Engineer: A phenylalanine near a cluster of methionines marks this site on the proteasome activator PA28 C-terminal domain-containing protein from Eucestoda.

The target is: MSEALVESFKTELNREAELRLSKNFPEHLQAANQLLKQPLFDIEANRKKAREQSATPLTNAETVSTESIPRTKTAIPSNPLIDEAYTAVKPLLLQLGEDVQLLRMWVMMNVPRIEDGNNFGVSVQEEIIMEAAKTETDATTMLDFYCDYLSFRGKLCTKRLKWPGVVDYERAISDLDETTYIRLRMAVQDIRNNYARMYDLFSKNAEKIRNPRSDGMNAVNIMY

The starting minibinder is: MTPSEKKLLKRYLFYLVYRYGDDEDLEILLPLLSDDDFDIDSLSPKERKALAKFAPYFKDKKYFRYMFGGSNLAREFLDFFDDDDDDD

The two are predicted to dock like this:
Amino acid sequence: MSEALVESFKTELNREAELRLSKNFPEHLQAANQLLKQPLFDIEANRKKAREQSATPLTNAETVSTESIPRTKTAIPSNPLIDEAYTAVKPLLLQLGEDVQLLRMWVMMNVPRIEDGNNFGVSVQEEIIMEAAKTETDATTMLDFYCDYLSFRGKLCTKRLKWPGVVDYERAISDLDETTYIRLRMAVQDIRNNYARMYDLFSKNAEKIRNPRSDGMNAVNIMY
Amino acid sequence: MTPSEKKLLKRYLFYLVYRYGDDEDLEILLPLLSDDDFDIDSLSPKERKALAKFAPYFKDKKYFRYMFGGSNLAREFLDFFDDDDDDD
């Protein structure tokens, strides 16, 4: 019963992993490349724009009511360039994580259980698993970075509203937004580079992953 | 939970049970995780006890939140088994 379920699971996973590696990885690598070529990610055009769009400066009329701003009213808007950039990057991060996780699961399911006694190729597979897990973690780290950006920007904006005469809060918001734009663009470069790196890693090891049996390779090679 | 999220959770649990479970865990849980009608709220006491052994692998709630499309599935899975404090 359990053996048949395991073999069925492995068979489905092998088929799905081959499709992702041969089709989805190249397609998603290309999508990241195309995104980098868009005007949105032209760093020369947008680095300064990110800083300029960071917040509307408080005017004398706008600062008159900062002591009691209704919770439903937008006092300082989000940076529209950062919003647009993150909207473009987030789906690619999630997709990278999903694609690499499937391939990591594929490798993990083809590692023999501890009780099988055949360890040929296990250290190579463990290295591949570790590299894939790092790639998945890097994607989630970027998502955490953006969450932290929103939280920290919110705190700076609150302080800017409370103390409009302290110019450094405005300057901190502007610098934060510029730096965040740069980080989002670097994330797209990282997605592209990770797809290329993972494609190469899985592709050059694919036969060993699919057929970890020692008698097909070791017996012939060892006898010489 | 969307059908895609359920499929992903079942796949990951299947791996954990296969890789780290003993033979009894495999016998109890692999049929359950292969069933299209898997429902965590309908577990028998035996199934619940066996599945709870694998809850600690979901400790990185941020990681699984993003990998499950922003759902709280991993946190909800952990909370499902995390009601037994030592002081209860």

Analyst: Every structure and outcome here is a model's prediction, plausible but not verified by measurement. I'll give target residues by letter and number, like F9, and binder residues by position.

Engineer: The first variant has R to F at position 11, F to Y at 14, D to N at 23 and Y to L at 66. Originally, 11 and 23 form salt bridges with E16 and R113, 14 touches L5, V6, F9 and M109, and 66 hydrogen-bonds to D144. Is the interface damaged?

Analyst: Yes, predicted binding suffers greatly. The binder shifts, both bridges go, and position 14 leaves L5 and V6. These losses probably add up.

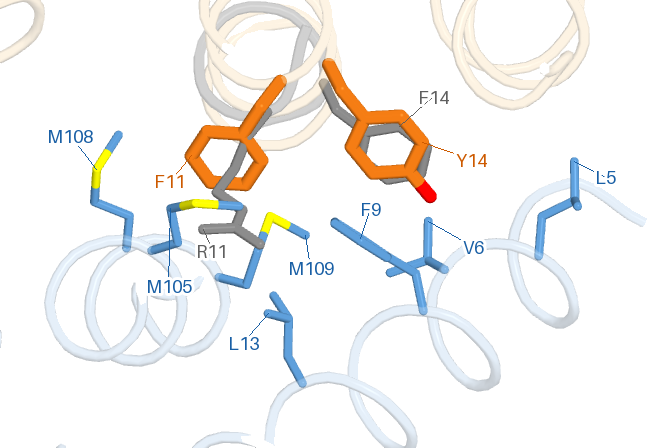
R to F at 11 and F to Y at 14 near F9 and M109, with old side chains gray (overlaid on the new pose), new ones orange and target residues blue. Each close-up shows one of several predicted models, with close polar atoms joined by dashes; the description keeps to bonds found in a majority of the models.

Engineer: Next come Y to F at position 12, F to A at 14, R to Y at 19 and L to F at 30. Position 12 touches M105, 14 covers F9, 19 bonds to P112's backbone and 30 grazes L5. Is the interaction reinforced?

Analyst: No, likely badly undermined, with no reliable placement. Alanine may strip away needed hydrophobic surface.

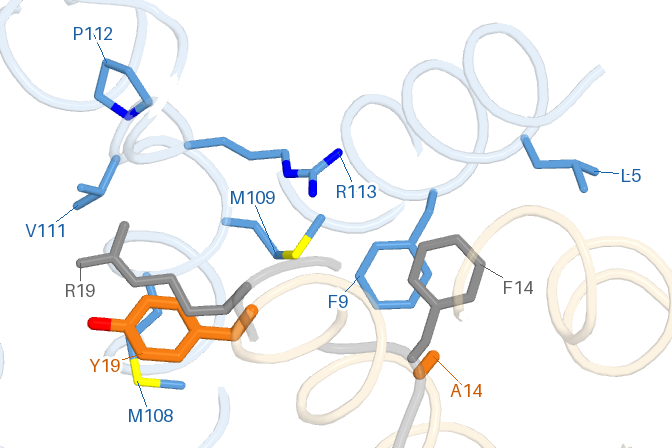
R to Y at 19 and F to A at 14, overlaid on the earlier pose near F9 and P112.

Engineer: Take K to N at position 7, Y to L at 15, P to R at 31 and S to D at 34. The tyrosine lies against M105, M108 and M109, the proline against L5; the others hardly make contact. Up, down or flat?

Analyst: Far down in the prediction. No clear binding arrangement emerges to show why.

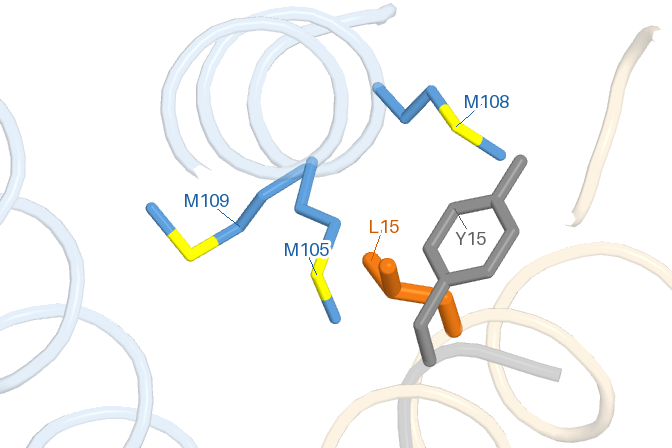
Y to L at 15 beside M105, M108 and M109.

Engineer: Tell me whether R to I at position 11 and L to Q at 30 affect binding. The arginine meets F9, M105 and E16; the leucine skims L5.

Analyst: They seem to: modelled binding weakens sharply, and the placement is uncertain. Beta-branched isoleucine may suit this helix poorly, though either substitution could be responsible.

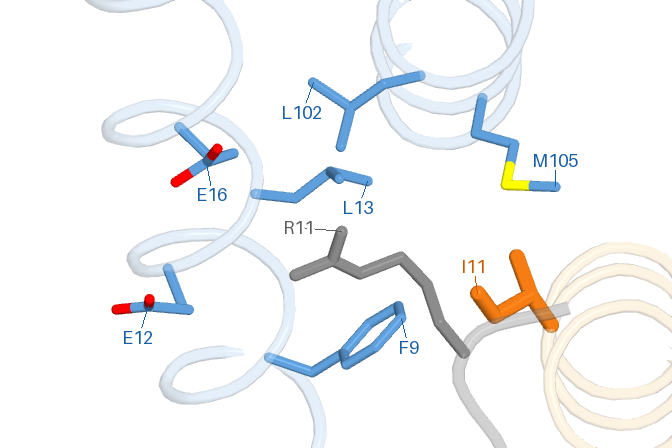
R to I at 11 near F9, E16 and M105.

Engineer: Is there harm in Y to R at position 15, R to Q at 19, Y to M at 63 and Y to F at 66? These contact the methionines, P112, E136 and D144, respectively.

Analyst: Yes, binding is expected to suffer severely, with no dependable pose. Putting a charge among the methionines is one plausible cost.

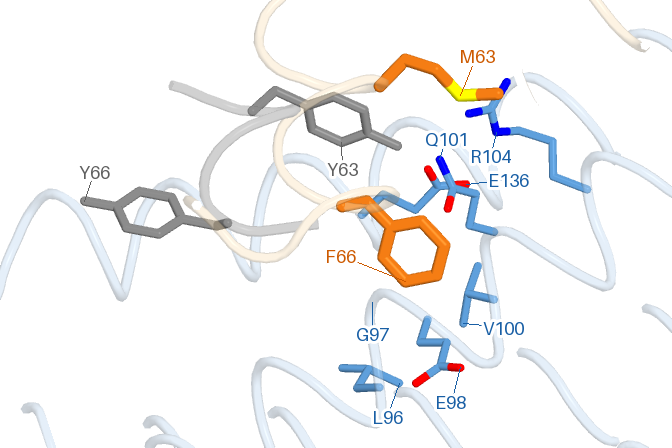
Y to F at 66 and Y to M at 63, overlaid on the earlier pose near Q101 and E136.

Engineer: Still from the start, consider R to M at position 11, Y to F at 15, K to F at 61 and K to P at 62. Position 11 pairs with E16, 15 meets the methionines, and the loop lysines contact little. Is binding reinforced?

Analyst: Yes, predictions say so, and this becomes the running best. In a shifted pose, methionine 11 lies against F9, E12 and L13, and phenylalanine 15 adds F9. Position 61 reaches Q101, R104 and M108, and 62 reaches T140. Broader nonpolar contact may explain the joint gain.

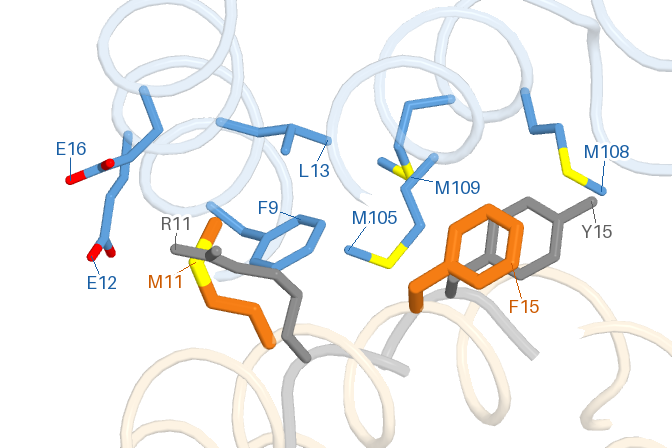
R to M at 11 and Y to F at 15 around F9, L13 and M105.

Engineer: From there, S to L at position 34 and F to M at 64 replace residues touching L5 and Q101. Up, down or flat?

Analyst: Down, as modelled. Both contacts persist, although position 61 slips off Q101, so the contacts explain little.

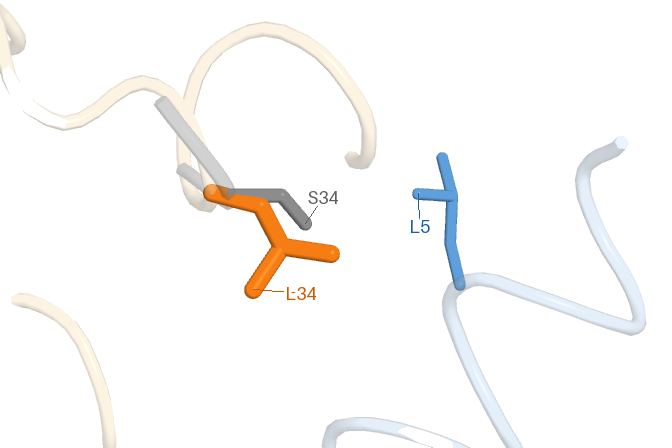
S to L at 34 beside L5.

Engineer: Do L to K at position 8, F to I at 14, Y to L at 63 and L to I at 78 affect binding? Position 8 touches E98, 14 spans L5, V6 and F9, 63 lies along L94 and Q101, and 78 has no steady partner.

Analyst: Apparently: predicted binding weakens. Lysine gains a salt bridge to E98, but 14 keeps only F9 and 63 leaves L94 and Q101, perhaps outweighing it.

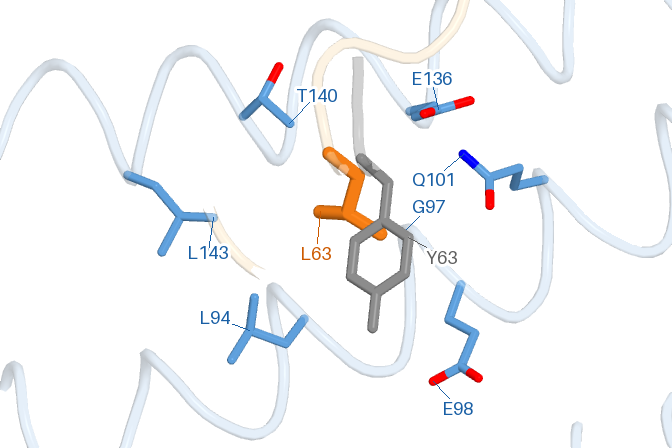
Y to L at 63 near G97, E98 and E136.

Engineer: What about M to F at position 11, F to H at 14, Y to L at 63 and D to E at 83? The first two adjoin F9, 63 touches Q101, and 83 lacks stable contact. Any damage?

Analyst: Yes, computed binding suffers. Position 11 contacts more residues, but 14 again loses L5 and V6, a possible cause.

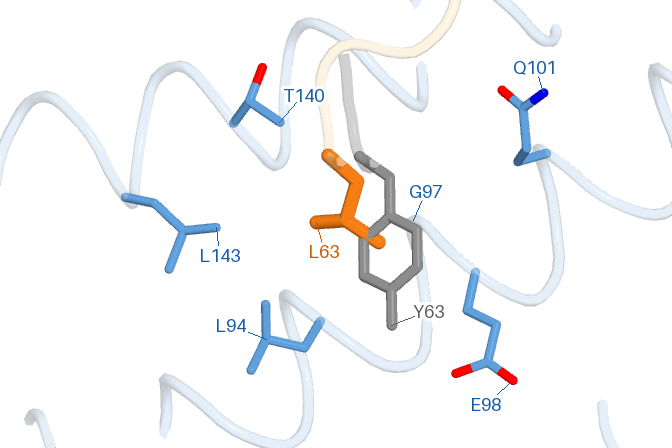
Y to L at 63 near L94, E98 and T140.

Engineer: Is the interaction strengthened by F to L at position 15, Y to W at 18, L to V at 73 and F to I at 77? Position 15 covers F9 and the methionines, 18 meets V6, M109 and R113, and the others lack steady contacts.

Analyst: No, it is predicted to stay about level, so the running best stands. Leucine keeps the same partners and tryptophan trades R113 for K10, apparently an even exchange.

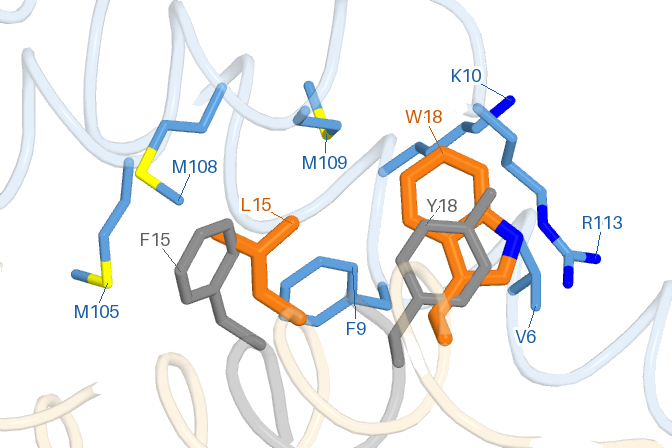
Y to W at 18 and F to L at 15 near V6, K10 and M109.

Engineer: Now Y to V at position 66, which touches T140, L143 and D144, and F to Q at 77, off the interface. Up, down or flat?

Analyst: Flat in the model, and neither is kept. Valine retains only T140, suggesting the D144 hydrogen bond is dispensable.

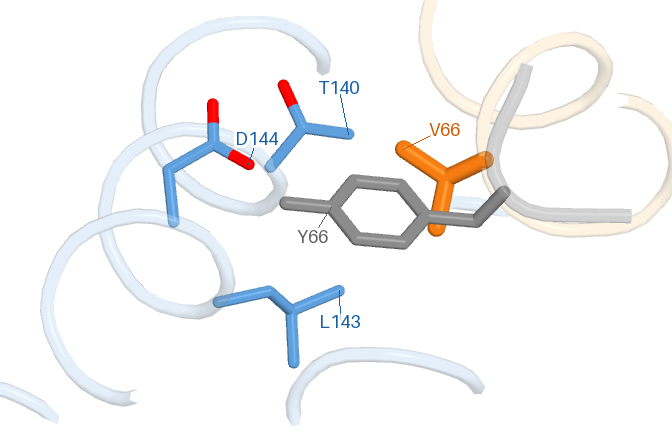
Y to V at 66 beside T140, L143 and D144.

Engineer: Tell me whether M to F at position 11, F to H at 61, and F to V at both 64 and 77 matter. Position 11 touches F9 and L13, 61 and 64 share Q101, and 77 has no partner.

Analyst: They seem to: expected binding weakens. Histidine only brushes Q101 and valine 64 loses it, so thinner packing there may be responsible.

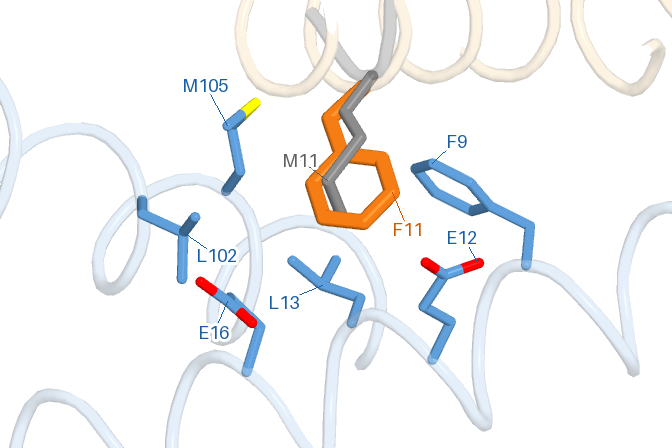
M to F at 11 near F9, L13 and L102.

Engineer: Do K to R at position 10 and F to H at 61 hurt? The lysine has no lasting contact; the phenylalanine rests on Q101, R104 and M108.

Analyst: No, predicted binding benefits, and both enter the running best. Arginine forms a salt bridge with E12, and histidine hydrogen-bonds to Q101 and R104. Both plausibly suit these polar surroundings, though histidine lacks those bonds in the previous variant, so its neighbours may matter.

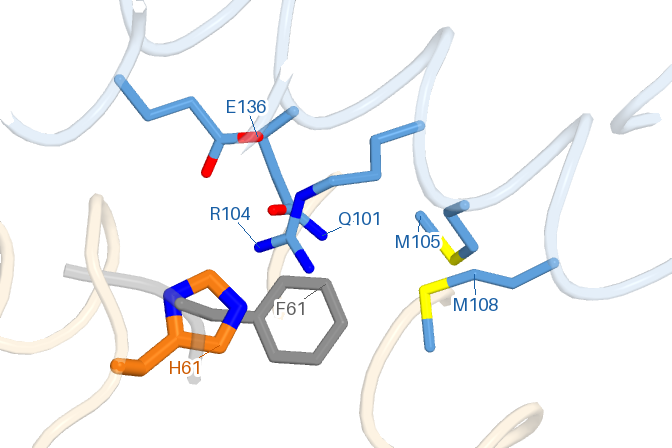
F to H at 61 beside Q101 and R104.

Engineer: Is that design reinforced by Y to M at position 12 and F to Y at 15, both currently against M105?

Analyst: No, the model has it undermined. Position 12 adds Q101, but histidine 61 loses its R104 bond. Tyrosine keeps the methionines, where its hydroxyl may be unwelcome.

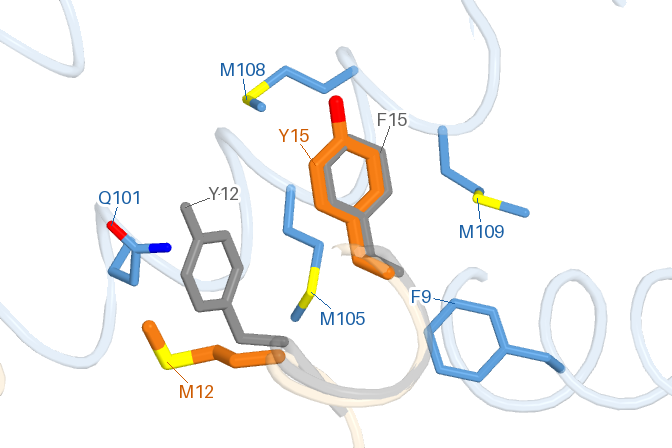
F to Y at 15 and Y to M at 12 near Q101, M105 and M109.

Engineer: Take M to F at position 11, L to I at 32, H to F at 61 and R to A at 65. Position 11 touches F9 and M105, 61 bonds to Q101 and R104, and the others have no regular partners. Which way does binding go?

Analyst: Down, by prediction. Both new rings make contact, but 61 can no longer form its side-chain hydrogen bonds, which may contribute.

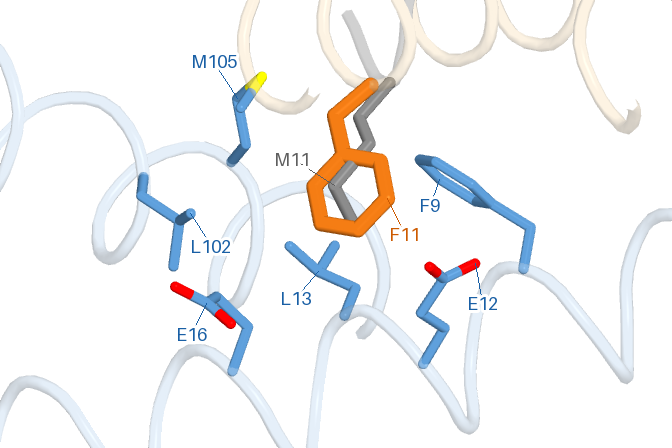
M to F at 11 among F9, E16 and L102.

Engineer: Does anything change with F to Y at position 15, on the methionines, and F to V at 64, on Q101?

Analyst: It seems so: modelled binding weakens. Tyrosine holds its partners, but valine loses Q101 and histidine 61 loses R104. The added hydroxyl or the missing ring could be to blame.

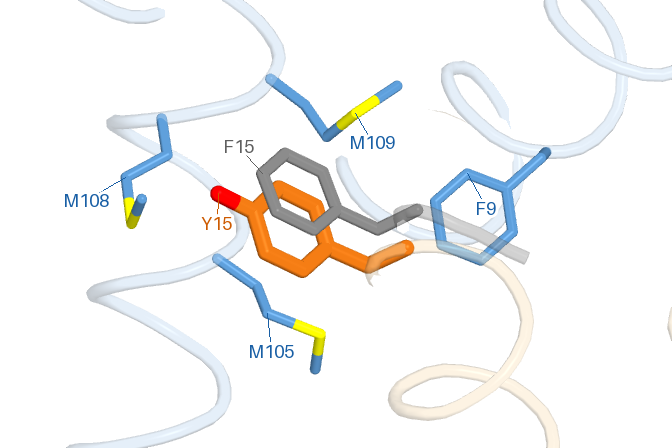
F to Y at 15 beside M105, M108 and M109.

Engineer: Do M to F at position 11 and F to E at 14 damage the interface? Both old residues lie against F9.

Analyst: Yes, predicted binding suffers heavily, without a trustworthy pose. A carboxylate probably fits badly against nonpolar L5, V6 and F9.

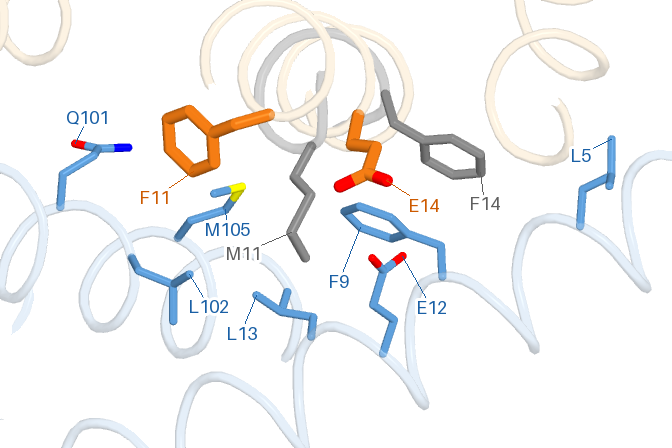
M to F at 11 and F to E at 14, overlaid on the earlier pose near L5 and F9.

Engineer: Is binding reinforced by F to I at position 15, P to L at 31, F to E at 64 and Y to M at 66? Their partners include the methionines, L5, Q101 and D144, respectively.

Analyst: No, it is predicted to be greatly undermined. The binder shifts, 31 leaves L5, and arginine 10 loses E12. Glutamate pairs with R104 but sits near E136, where repulsion may offset that gain.

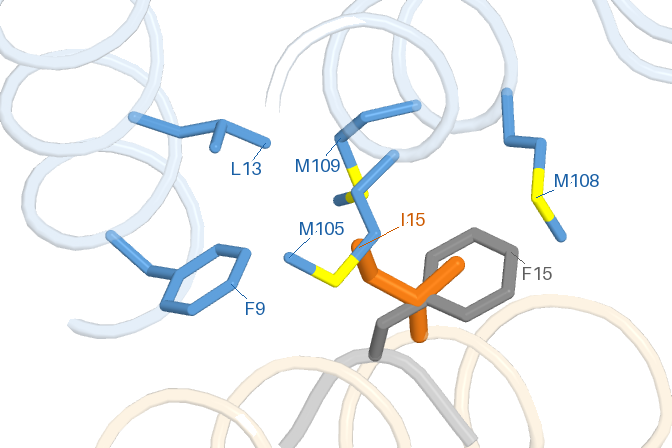
F to I at 15 near F9, M105 and M108.

Engineer: Which design comes out best, and what does this target want?

Analyst: The best in predicted binding carries arginine 10, methionine 11, phenylalanine 15, histidine 61 and proline 62, with a confidently modelled interface: MTPSEKKLLRMYLFFLVYRYGDDEDLEILLPLLSDDDFDIDSLSPKERKALAKFAPYFKDHPYFRYMFGGSNLAREFLDFFDDDDDDD

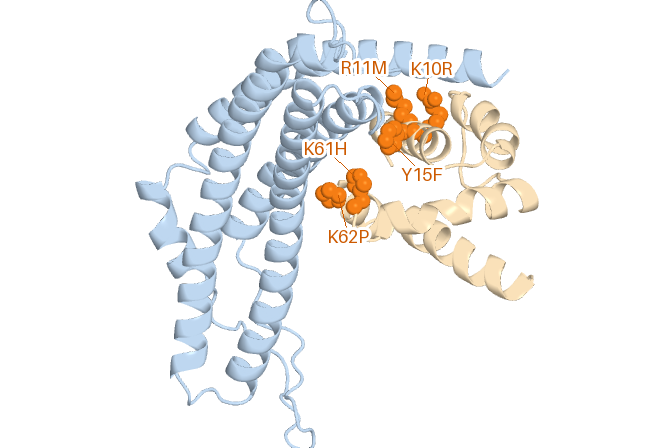
The final complex, with the target pale blue, the binder pale orange and side chains differing from the start as orange spheres.

Analyst: Substitutions always come in groups here, so individual preferences are inferences. The predictions favor a nonpolar helix face: flexible methionine at 11 beside F9, phenylalanine at 14 over L5 and V6, and phenylalanine at 15 on the methionines, where leucine is tolerated in one setting. Around it, they favor arginine at 10 near E12, histidine at 61 bonding to Q101 and R104, proline at 62, and phenylalanine at 64 against Q101. Position 66 can accept valine. They disfavor variants with phenylalanine at 11, a return to tyrosine at 15, or replacement of the rings at 14 and 64, and especially those with a charge at 14, 15 or 64.